Substitutions in a minibinder against a Mycoplasmopsis DUF1934 protein

The target, a DUF1934 domain-containing protein from Mycoplasmopsis: MKIRFTSIQDHKIKNQEPKIVSFEADAEYDLFLDDEDPKQLQYHTYHFKEPSIGESNRIEINSERVNIFTGMSTLTMLKGQKAPNSFVKVDGTQFFLKPFLHEVVIEGNIKKFKYELFGPKDDLIGEFNVSIEELE

The starting design, a 77-residue minibinder: RSAVYTALFFLLNQGFPDENSDEYIEIAKEDVEEVKREGDPEEARQLYKLFKYMYKNFDMPDDSRETLAELIDELAQ

Predicted complex (target, then binder):
């Protein structure tokens, strides 16, 4: 299917406006059930390549959780709390993060979520608003 | 917010936008000053790795690239 991916990224850096990343991509869509998830919620799963560099992105979305996997990052989020075990890997070094998922909206062909990222010392690093729109 | 994690977010967002390259370089200078002032060698090493990655993989104006190279050299001791 075709999707429109949009991410509004506010790094909370003085004199910097939020960045907007938006593109269309061909995505593999699937419903996925993680058998080890205690709540047994199904994920809306999107797998696509970023058009400019071809890097794979996997995004898994349900009403309580969002997971994002890229070549460099693993973000695992849980609504309403700072979640453990998220990181970015740069040349073999892991930088741990604590995402906080605020809201998830699942309405037909549109999935949206909003989260914050915190560092290991609970310092706020950025706020992110993501939208996936199914075009076909 | 720590200097390392400020640099990490610029890296993740490919944070040398053409329109704001000068502002990013000012932030990078502040990051180096903070790390040197704090005196934590692990943070200096982490910031060095991030700046080297950006230098190798990001497009940026020549002035910004030269300044980033100088900052990398400062972090290398």
């Amino acid at each position: 299917m075709k999707i429109r991916f949009t991410s509004i990224q506010d790094h909370k850096i003085k004199n910097q406006e939020p960045k907007i990343v938006s593109f269309e991509a061909d995505a593999e869509y699937d419903l996925f059930l993680d058998d080890e998830d205690p709540k047994q919620l199904q994920y809306h799963t999107y797998h696509f390549k970023e058009p400019s560099i071809g890097e794979s992105n996997r995004i898994e979305i349900n009403s309580e959780r969002v997971n994002i996997f890229t070549g460099m990052s693993t973000l695992t989020m849980l609504k309403g709390q700072k979640a453990p075990n998220s990181f970015v890997k740069v040349d073999g070094t892991q930088f741990f993060l604590k995402p906080f998922l605020h809201e998830v909206v699942i309405e037909g062909n549109i999935k949206k979520f909003k989260y914050e990222l915190f560092g290991p010392k609970d310092d706020l690093i950025g706020e992110f608003n993501v939208s996936i729109e199914e075009l076909e | 917010r720590s200097a390392v994690y400020t640099a990490l977010f610029f890296l993740l967002n490919q944070g040398f936008p053409d329109e704001n390259s000068d502002e990013y370089i000012e932030i990078a200078k502040e990051d180096v000053e903070e790390v040197k002032r704090e005196g934590d060698p692990e943070e200096a090493r982490q910031l060095y790795k991030l700046f080297k990655y950006m230098y190798k993989n990001f497009d940026m104006p020549d002035d910004s690239r030269e300044t980033l190279a100088e900052l990398i050299d400062e972090l290398a001791q």

The site combined a largely hydrophobic surface, built from target strand residues V88, V90, F95, L97 and I125, with two more polar target loops, H11 to Q16 and G119 to L124. Binder helices 1 and 3 lay against the strands, while helices 1 and 2 reached the H11 loop.

All structures and outcomes came from comparing computed interfaces, and none was measured. Each trial was made on the reference, meaning the best design up to that point.

Trial 1 made F9R and L11V in helix 1, where F9 had packed on target H11, I125 and F128, and L11 on target M72 and V90. I'd call the pair a big winner for predicted binding, and it became the reference. The pose shifted, with R9 hydrogen bonding to the target H11 backbone while still packing on H11 and I125, and V11 keeping only target V90. Arginine's greasy stem and polar tip may suit this border between strand and loop, but neither substitution was tested alone.

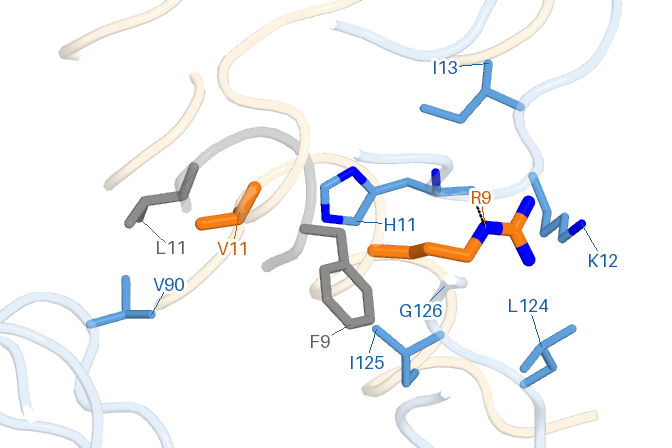
F9R and L11V near target H11, V90 and I125, with old side chains gray, new ones orange and target residues blue. In every panel, a dashed line is a polar contact in that particular model; the text counts only contacts that most of the models share.

Trial 2 made Y24R in helix 2, where the tyrosine had no steady target contact. With it introduced, the predicted affinity fell, so the tyrosine stayed. R24 hydrogen bonded to target Q16, but binder R9 lost its packing on target H11, and binder P17 on target I13. The new bond perhaps came at the cost of the fit along that loop.

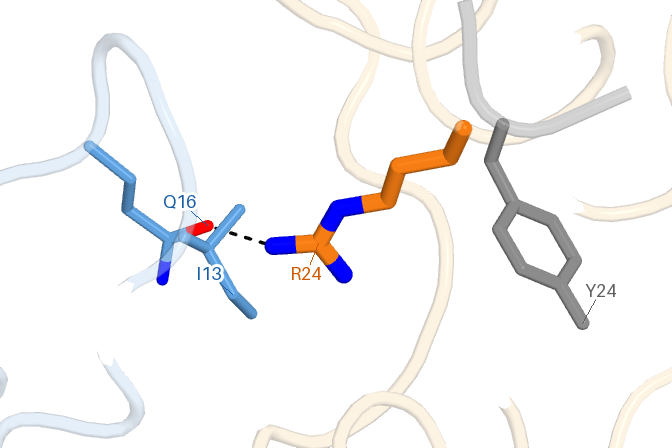
Y24R with target I13 and Q16.

Trial 3 made R9E, replacing the arginine that bonded to the target H11 backbone and packed on H11 and I125. The modelled affinity was severely compromised, and the arginine stayed. E9 kept only the H11 packing, and binder Y5, L8 and P17 each lost a contact. Glutamate is shorter and cannot donate a hydrogen bond to a backbone carbonyl, which probably explains much of the loss.

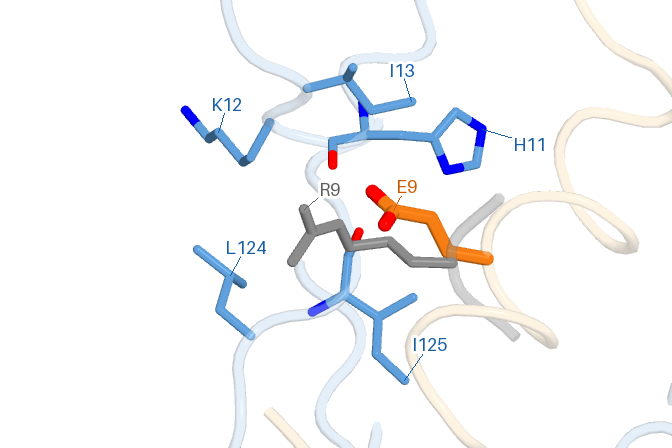
R9E with target H11, K12 and I125.

Trial 4 combined N20H, in the loop after helix 1, with K49V in helix 3. N20 had only grazed target N15, and K49 target T93. I'd call this a winner for predicted binding, and both were carried forward. H20 packed on and hydrogen bonded to target N15, while V49 packed on target V90 and T93. Binder E23 and R45 also gained hydrogen bonds, to target N15 and T93 respectively. Either a firmer hold on the loop or better hydrophobic cover of the strands could have been responsible.

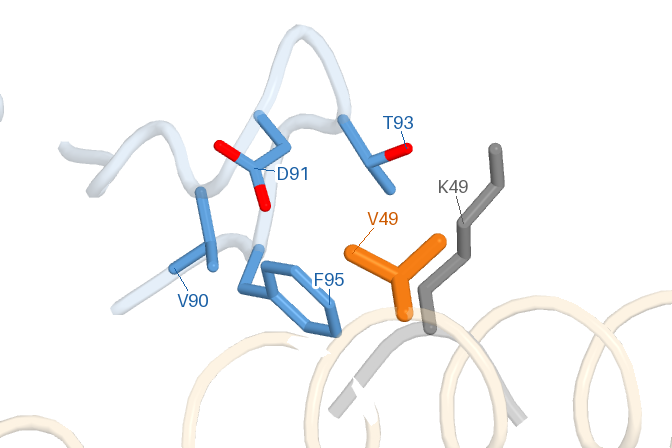
K49V with target V90, T93 and F95.

Trial 5 made F16W and Q46V. Binder F16, in the same loop, had just brushed target Q16, and Q46 in helix 3 had packed on target F95. With these introduced, the expected affinity fell steeply, and both were discarded. The binder could not be placed with confidence, leaving no contacts to explain the result or apportion it.

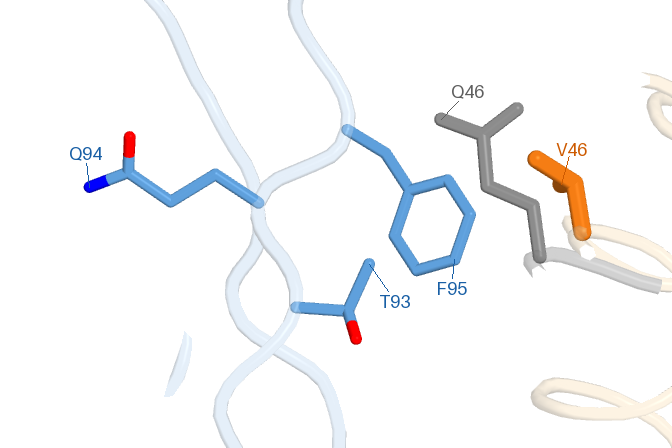
Q46V with target T93, Q94 and F95.

Trial 6 paired F16N with the reversion V49K, removing the faint contact with target Q16 and the valine that packed on target V90 and T93. The pair gave a weaker predicted affinity and was not kept. N16 had no steady partner, K49 hardly reached target T93, and the bonds from binder E23 and R45 disappeared. This fitted a preference for valine at 49, though F16N could equally have caused the loss.

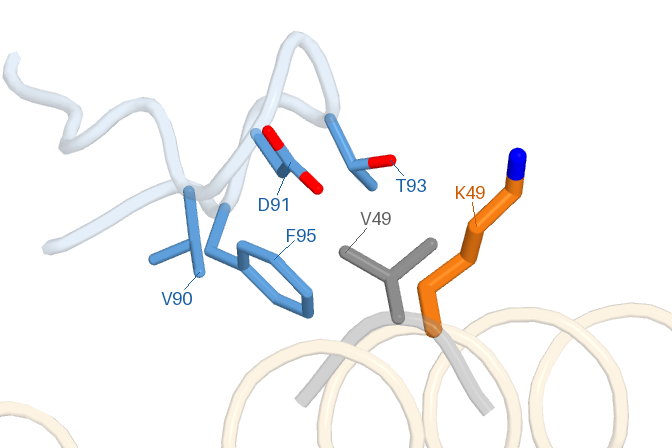
V49K with target V90, T93 and F95.

Trial 7 made Y5Q in helix 1 and Y53N in helix 3. Y5 had packed on target F95, F96, L97, G119, P120 and I125 and bonded to the F96 backbone, while Y53 had rested on target V90. I'd call this a loser for modelled binding, and both tyrosines stayed. Q5 lay against target G119, P120 and D123, bonding to the G119 backbone, and N53 added a bond to target D91. These polar contacts probably could not replace a ring spanning strand and loop.

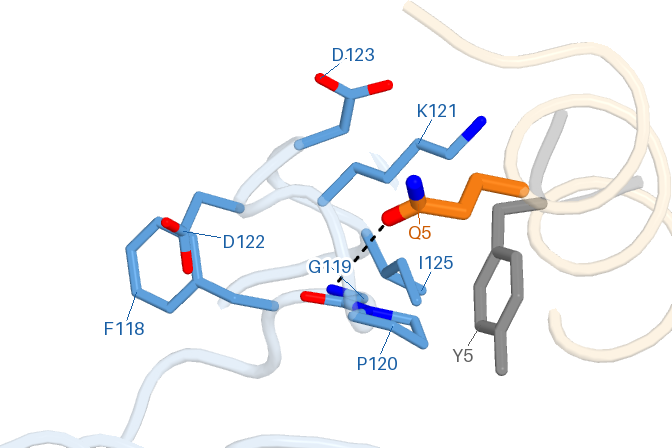
Y5Q with target G119, P120, D123 and I125.

Trial 8 made L12Q in helix 1, where the leucine packed on target H11 and V88. With it introduced, the predicted affinity held about steady, and the reference was unchanged. Q12 kept both contacts, suggesting that a polar side chain of similar size could do the same packing here.

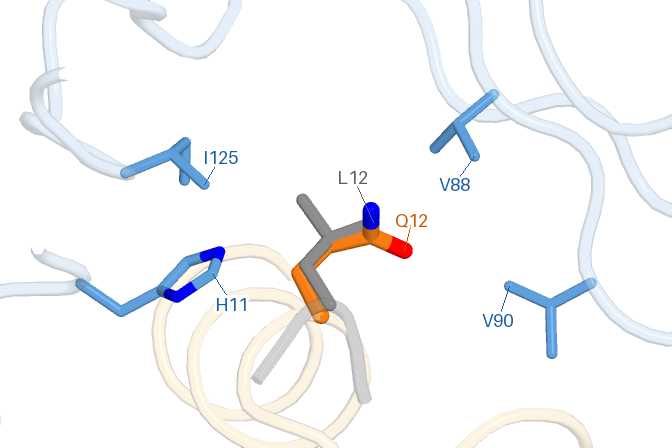
L12Q with target H11 and V88.

Trial 9 made R45F and L50E in helix 3. R45 had hydrogen bonded to target T93, and L50 had packed on target V90 and F95. Together they badly compromised the computed affinity and were dropped. No reliable pose emerged. I suspect the cost of burying a carboxylate against hydrophobic residues, though losing the arginine may also have mattered.

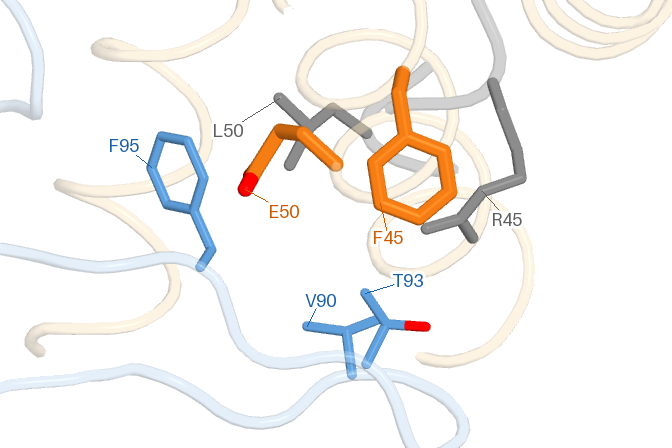
L50E and R45F with target V90, T93 and F95.

Trial 10 combined P17L and E43R. The loop residue P17 had packed on target I13, and E43 in helix 3 had scarcely met target K121. I'd call the combination a loser for predicted binding, and it was set aside. Neither new side chain held a steady target contact. Proline may have shaped the binder loop to meet I13, and arginine would be a poor neighbour for a lysine.

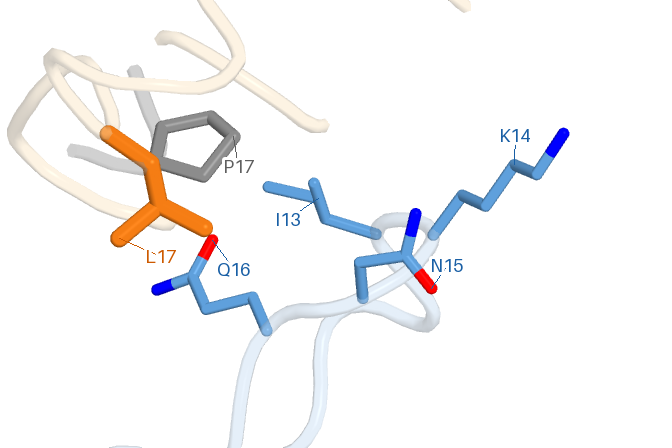
P17L with target I13, K14, N15 and Q16.

Trial 11 made S2D just ahead of helix 1, where the serine had only brushed target D123. With it introduced, the predicted affinity rose, and this design became the reference. D2 formed a salt bridge with target K121 while the other contacts held, so that charge pair was the likely source of the gain.

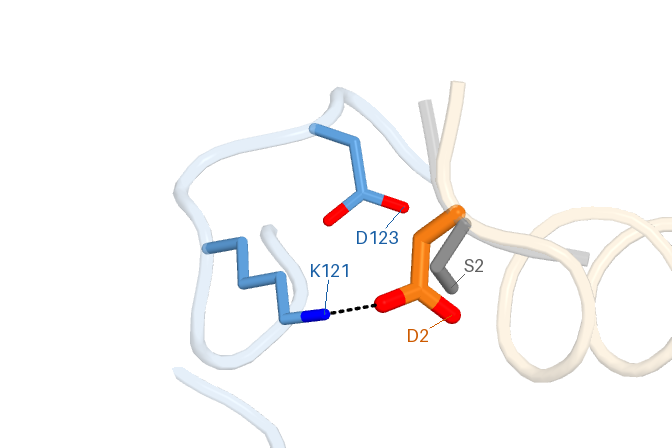
S2D with target K121 and D123.

Trial 12 made N13A alongside Y24R. N13 in helix 1 had packed on target H11 and I13, hydrogen bonded to target Q16 and, through its backbone, to target K19. Y24 had no steady partner. The modelled affinity was reduced, and neither was kept. A13 retained only the H11 packing, and R24 bonded to the target K14 backbone. Since Y24R had already done worse alone, the alanine could not be singled out.

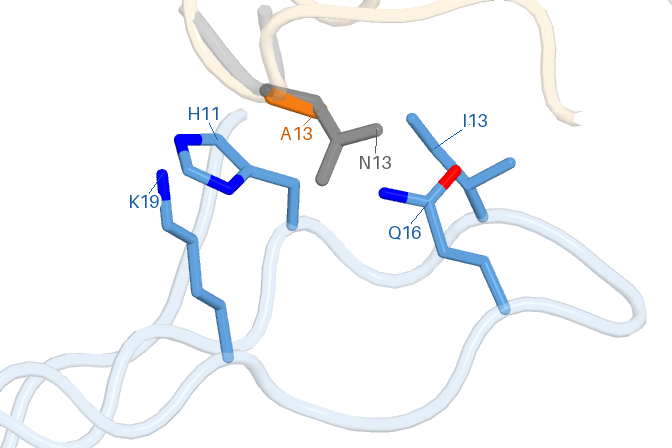
N13A with target H11, I13, Q16 and K19.

Trial 13 made F16N alone, at the position that grazed target Q16. I'd call it a loser for expected binding, so the phenylalanine stayed. N16 made no steady contact, and despite some new contacts elsewhere, binder D2, P17 and H20 lost interactions with target K121, I13 and N15 respectively. F16 may therefore have worked indirectly, by supporting the binder's own loop.

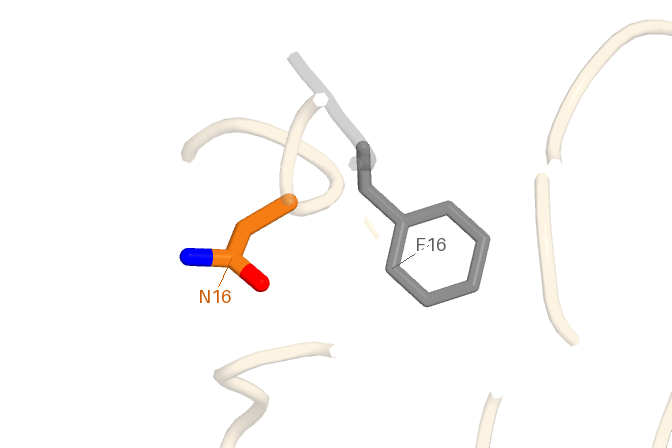
F16N, with the old binder laid onto the new pose and no target residue close enough to draw.

Trial 14 made Y5S and N13E, replacing the ring that spanned target F95 to P120 and the asparagine that engaged target H11, I13, Q16 and K19. With both introduced, the predicted affinity fell, and the reference stood. S5 bonded to target D123 but packed only on I125. E13 bonded to target H11 and packed on I13, while binder R9 exchanged its bonds to the target H11 and K12 backbone for one to L124. Lost aromatic packing was again a plausible cause, though not an isolated one.

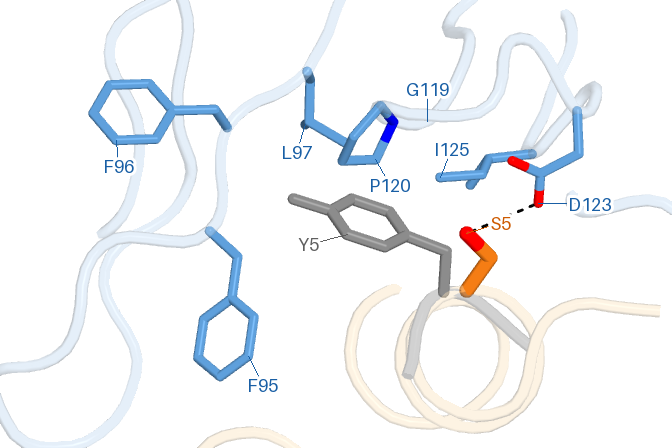
Y5S with target F95, F96, L97, P120, D123 and I125.

Trial 15 paired N13A, at that same well-connected asparagine, with E43D, at a glutamate now lacking any steady target contact. The pair weakened the computed affinity and was discarded. A13 again touched only target H11, and D43 found no partner. With so little changed at 43, the asparagine's lost contacts seemed the likelier explanation.

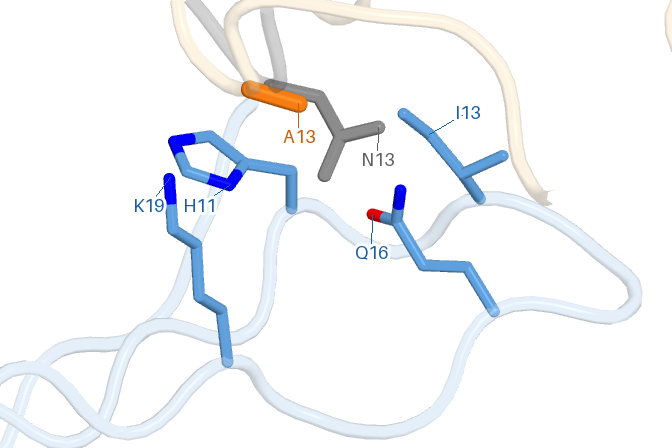
N13A with target H11, I13, Q16 and K19.

Trial 16 made N13T and P17L, replacing two residues that packed on target I13, one of them also bonded to Q16 and K19. I'd call this a loser for predicted binding, and neither was retained. T13 packed only on target H11, L17 had no steady contact, and binder L12 lost its packing on target H11 and V88. The grip on the target loop had apparently loosened.

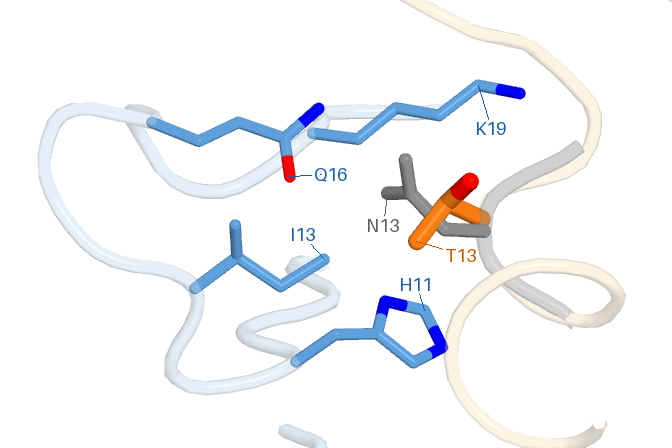
N13T with target H11, I13, Q16 and K19.

Trial 17 made V11M and Y53M, at two positions that packed on target V90. With the methionines introduced, the modelled affinity fell, and they were dropped. Both still reached V90, so their own contacts did not explain it. Elsewhere, binder L12 lost target V88, and binder H20 lost its bond to target N15.

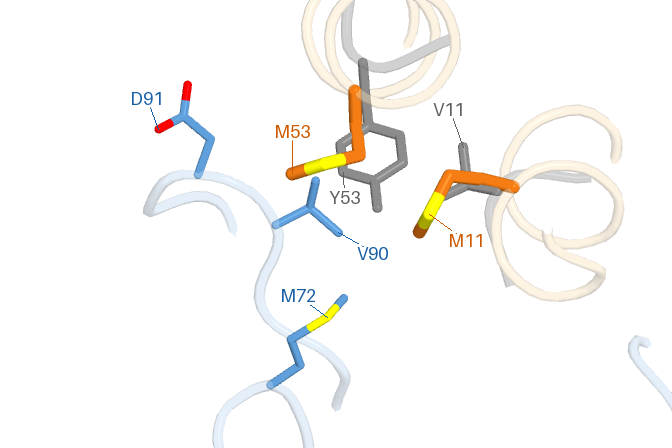
Y53M and V11M with target M72, V90 and D91.

Trial 18 made L8I and H20Y. L8 in helix 1 had packed on target V88 and F95, and H20 had packed on and bonded to target N15. The predicted affinity was lower, and the reference stood. I8 kept only target F95, Y20 moved to target I13, and binder E23 also lost its bond to N15. Either isoleucine's different branching or the release of N15 could have accounted for it.

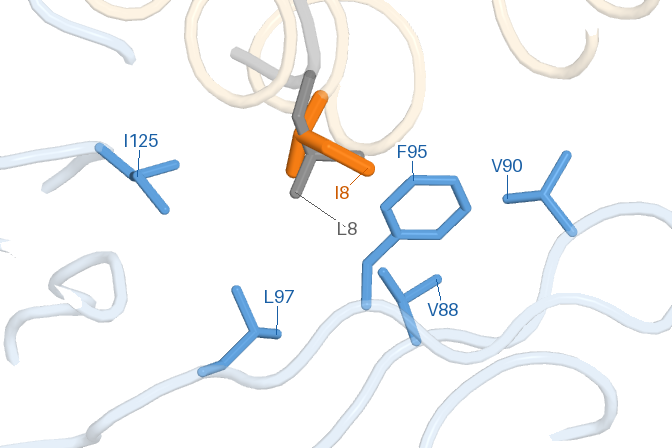
L8I with target V88, V90 and F95.

The best design overall came from trial 11 and carried S2D, F9R, L11V, N20H and K49V. It had a confidently modelled interface and was predicted to bind far better than the start.

Its sequence: RDAVYTALRFVLNQGFPDEHSDEYIEIAKEDVEEVKREGDPEEARQLYVLFKYMYKNFDMPDDSRETLAELIDELAQ

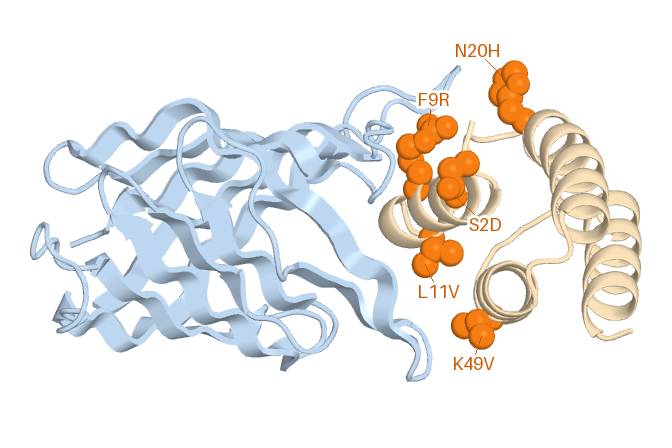
The whole final complex, with the target pale blue, the binder pale orange and side chains that differ from the start as orange spheres.

The predictions favor a binder that covers the target's strands with well-fitted hydrophobic side chains. In the best design, binder V4, L8, Q46 and L50 met target F95, binder V11, V49, L50 and Y53 met target V90, and the large ring of Y5 reached from F95 to P120. Binder position 12 accepted leucine or glutamine.

At the target's loops, they favor an acid at binder position 2 for K121, a long hydrogen bond donor at 9 for the H11 and K12 backbone, asparagine at 13 for Q16, and histidine at 20 for N15, with F16 and P17 retained in the binder loop. They argue against glutamate at 9, arginine at 24 and asparagine at 16. Less certainly, since these came in pairs, they also disfavor a charge at 50 and trading the ring at 5 for a smaller polar side chain.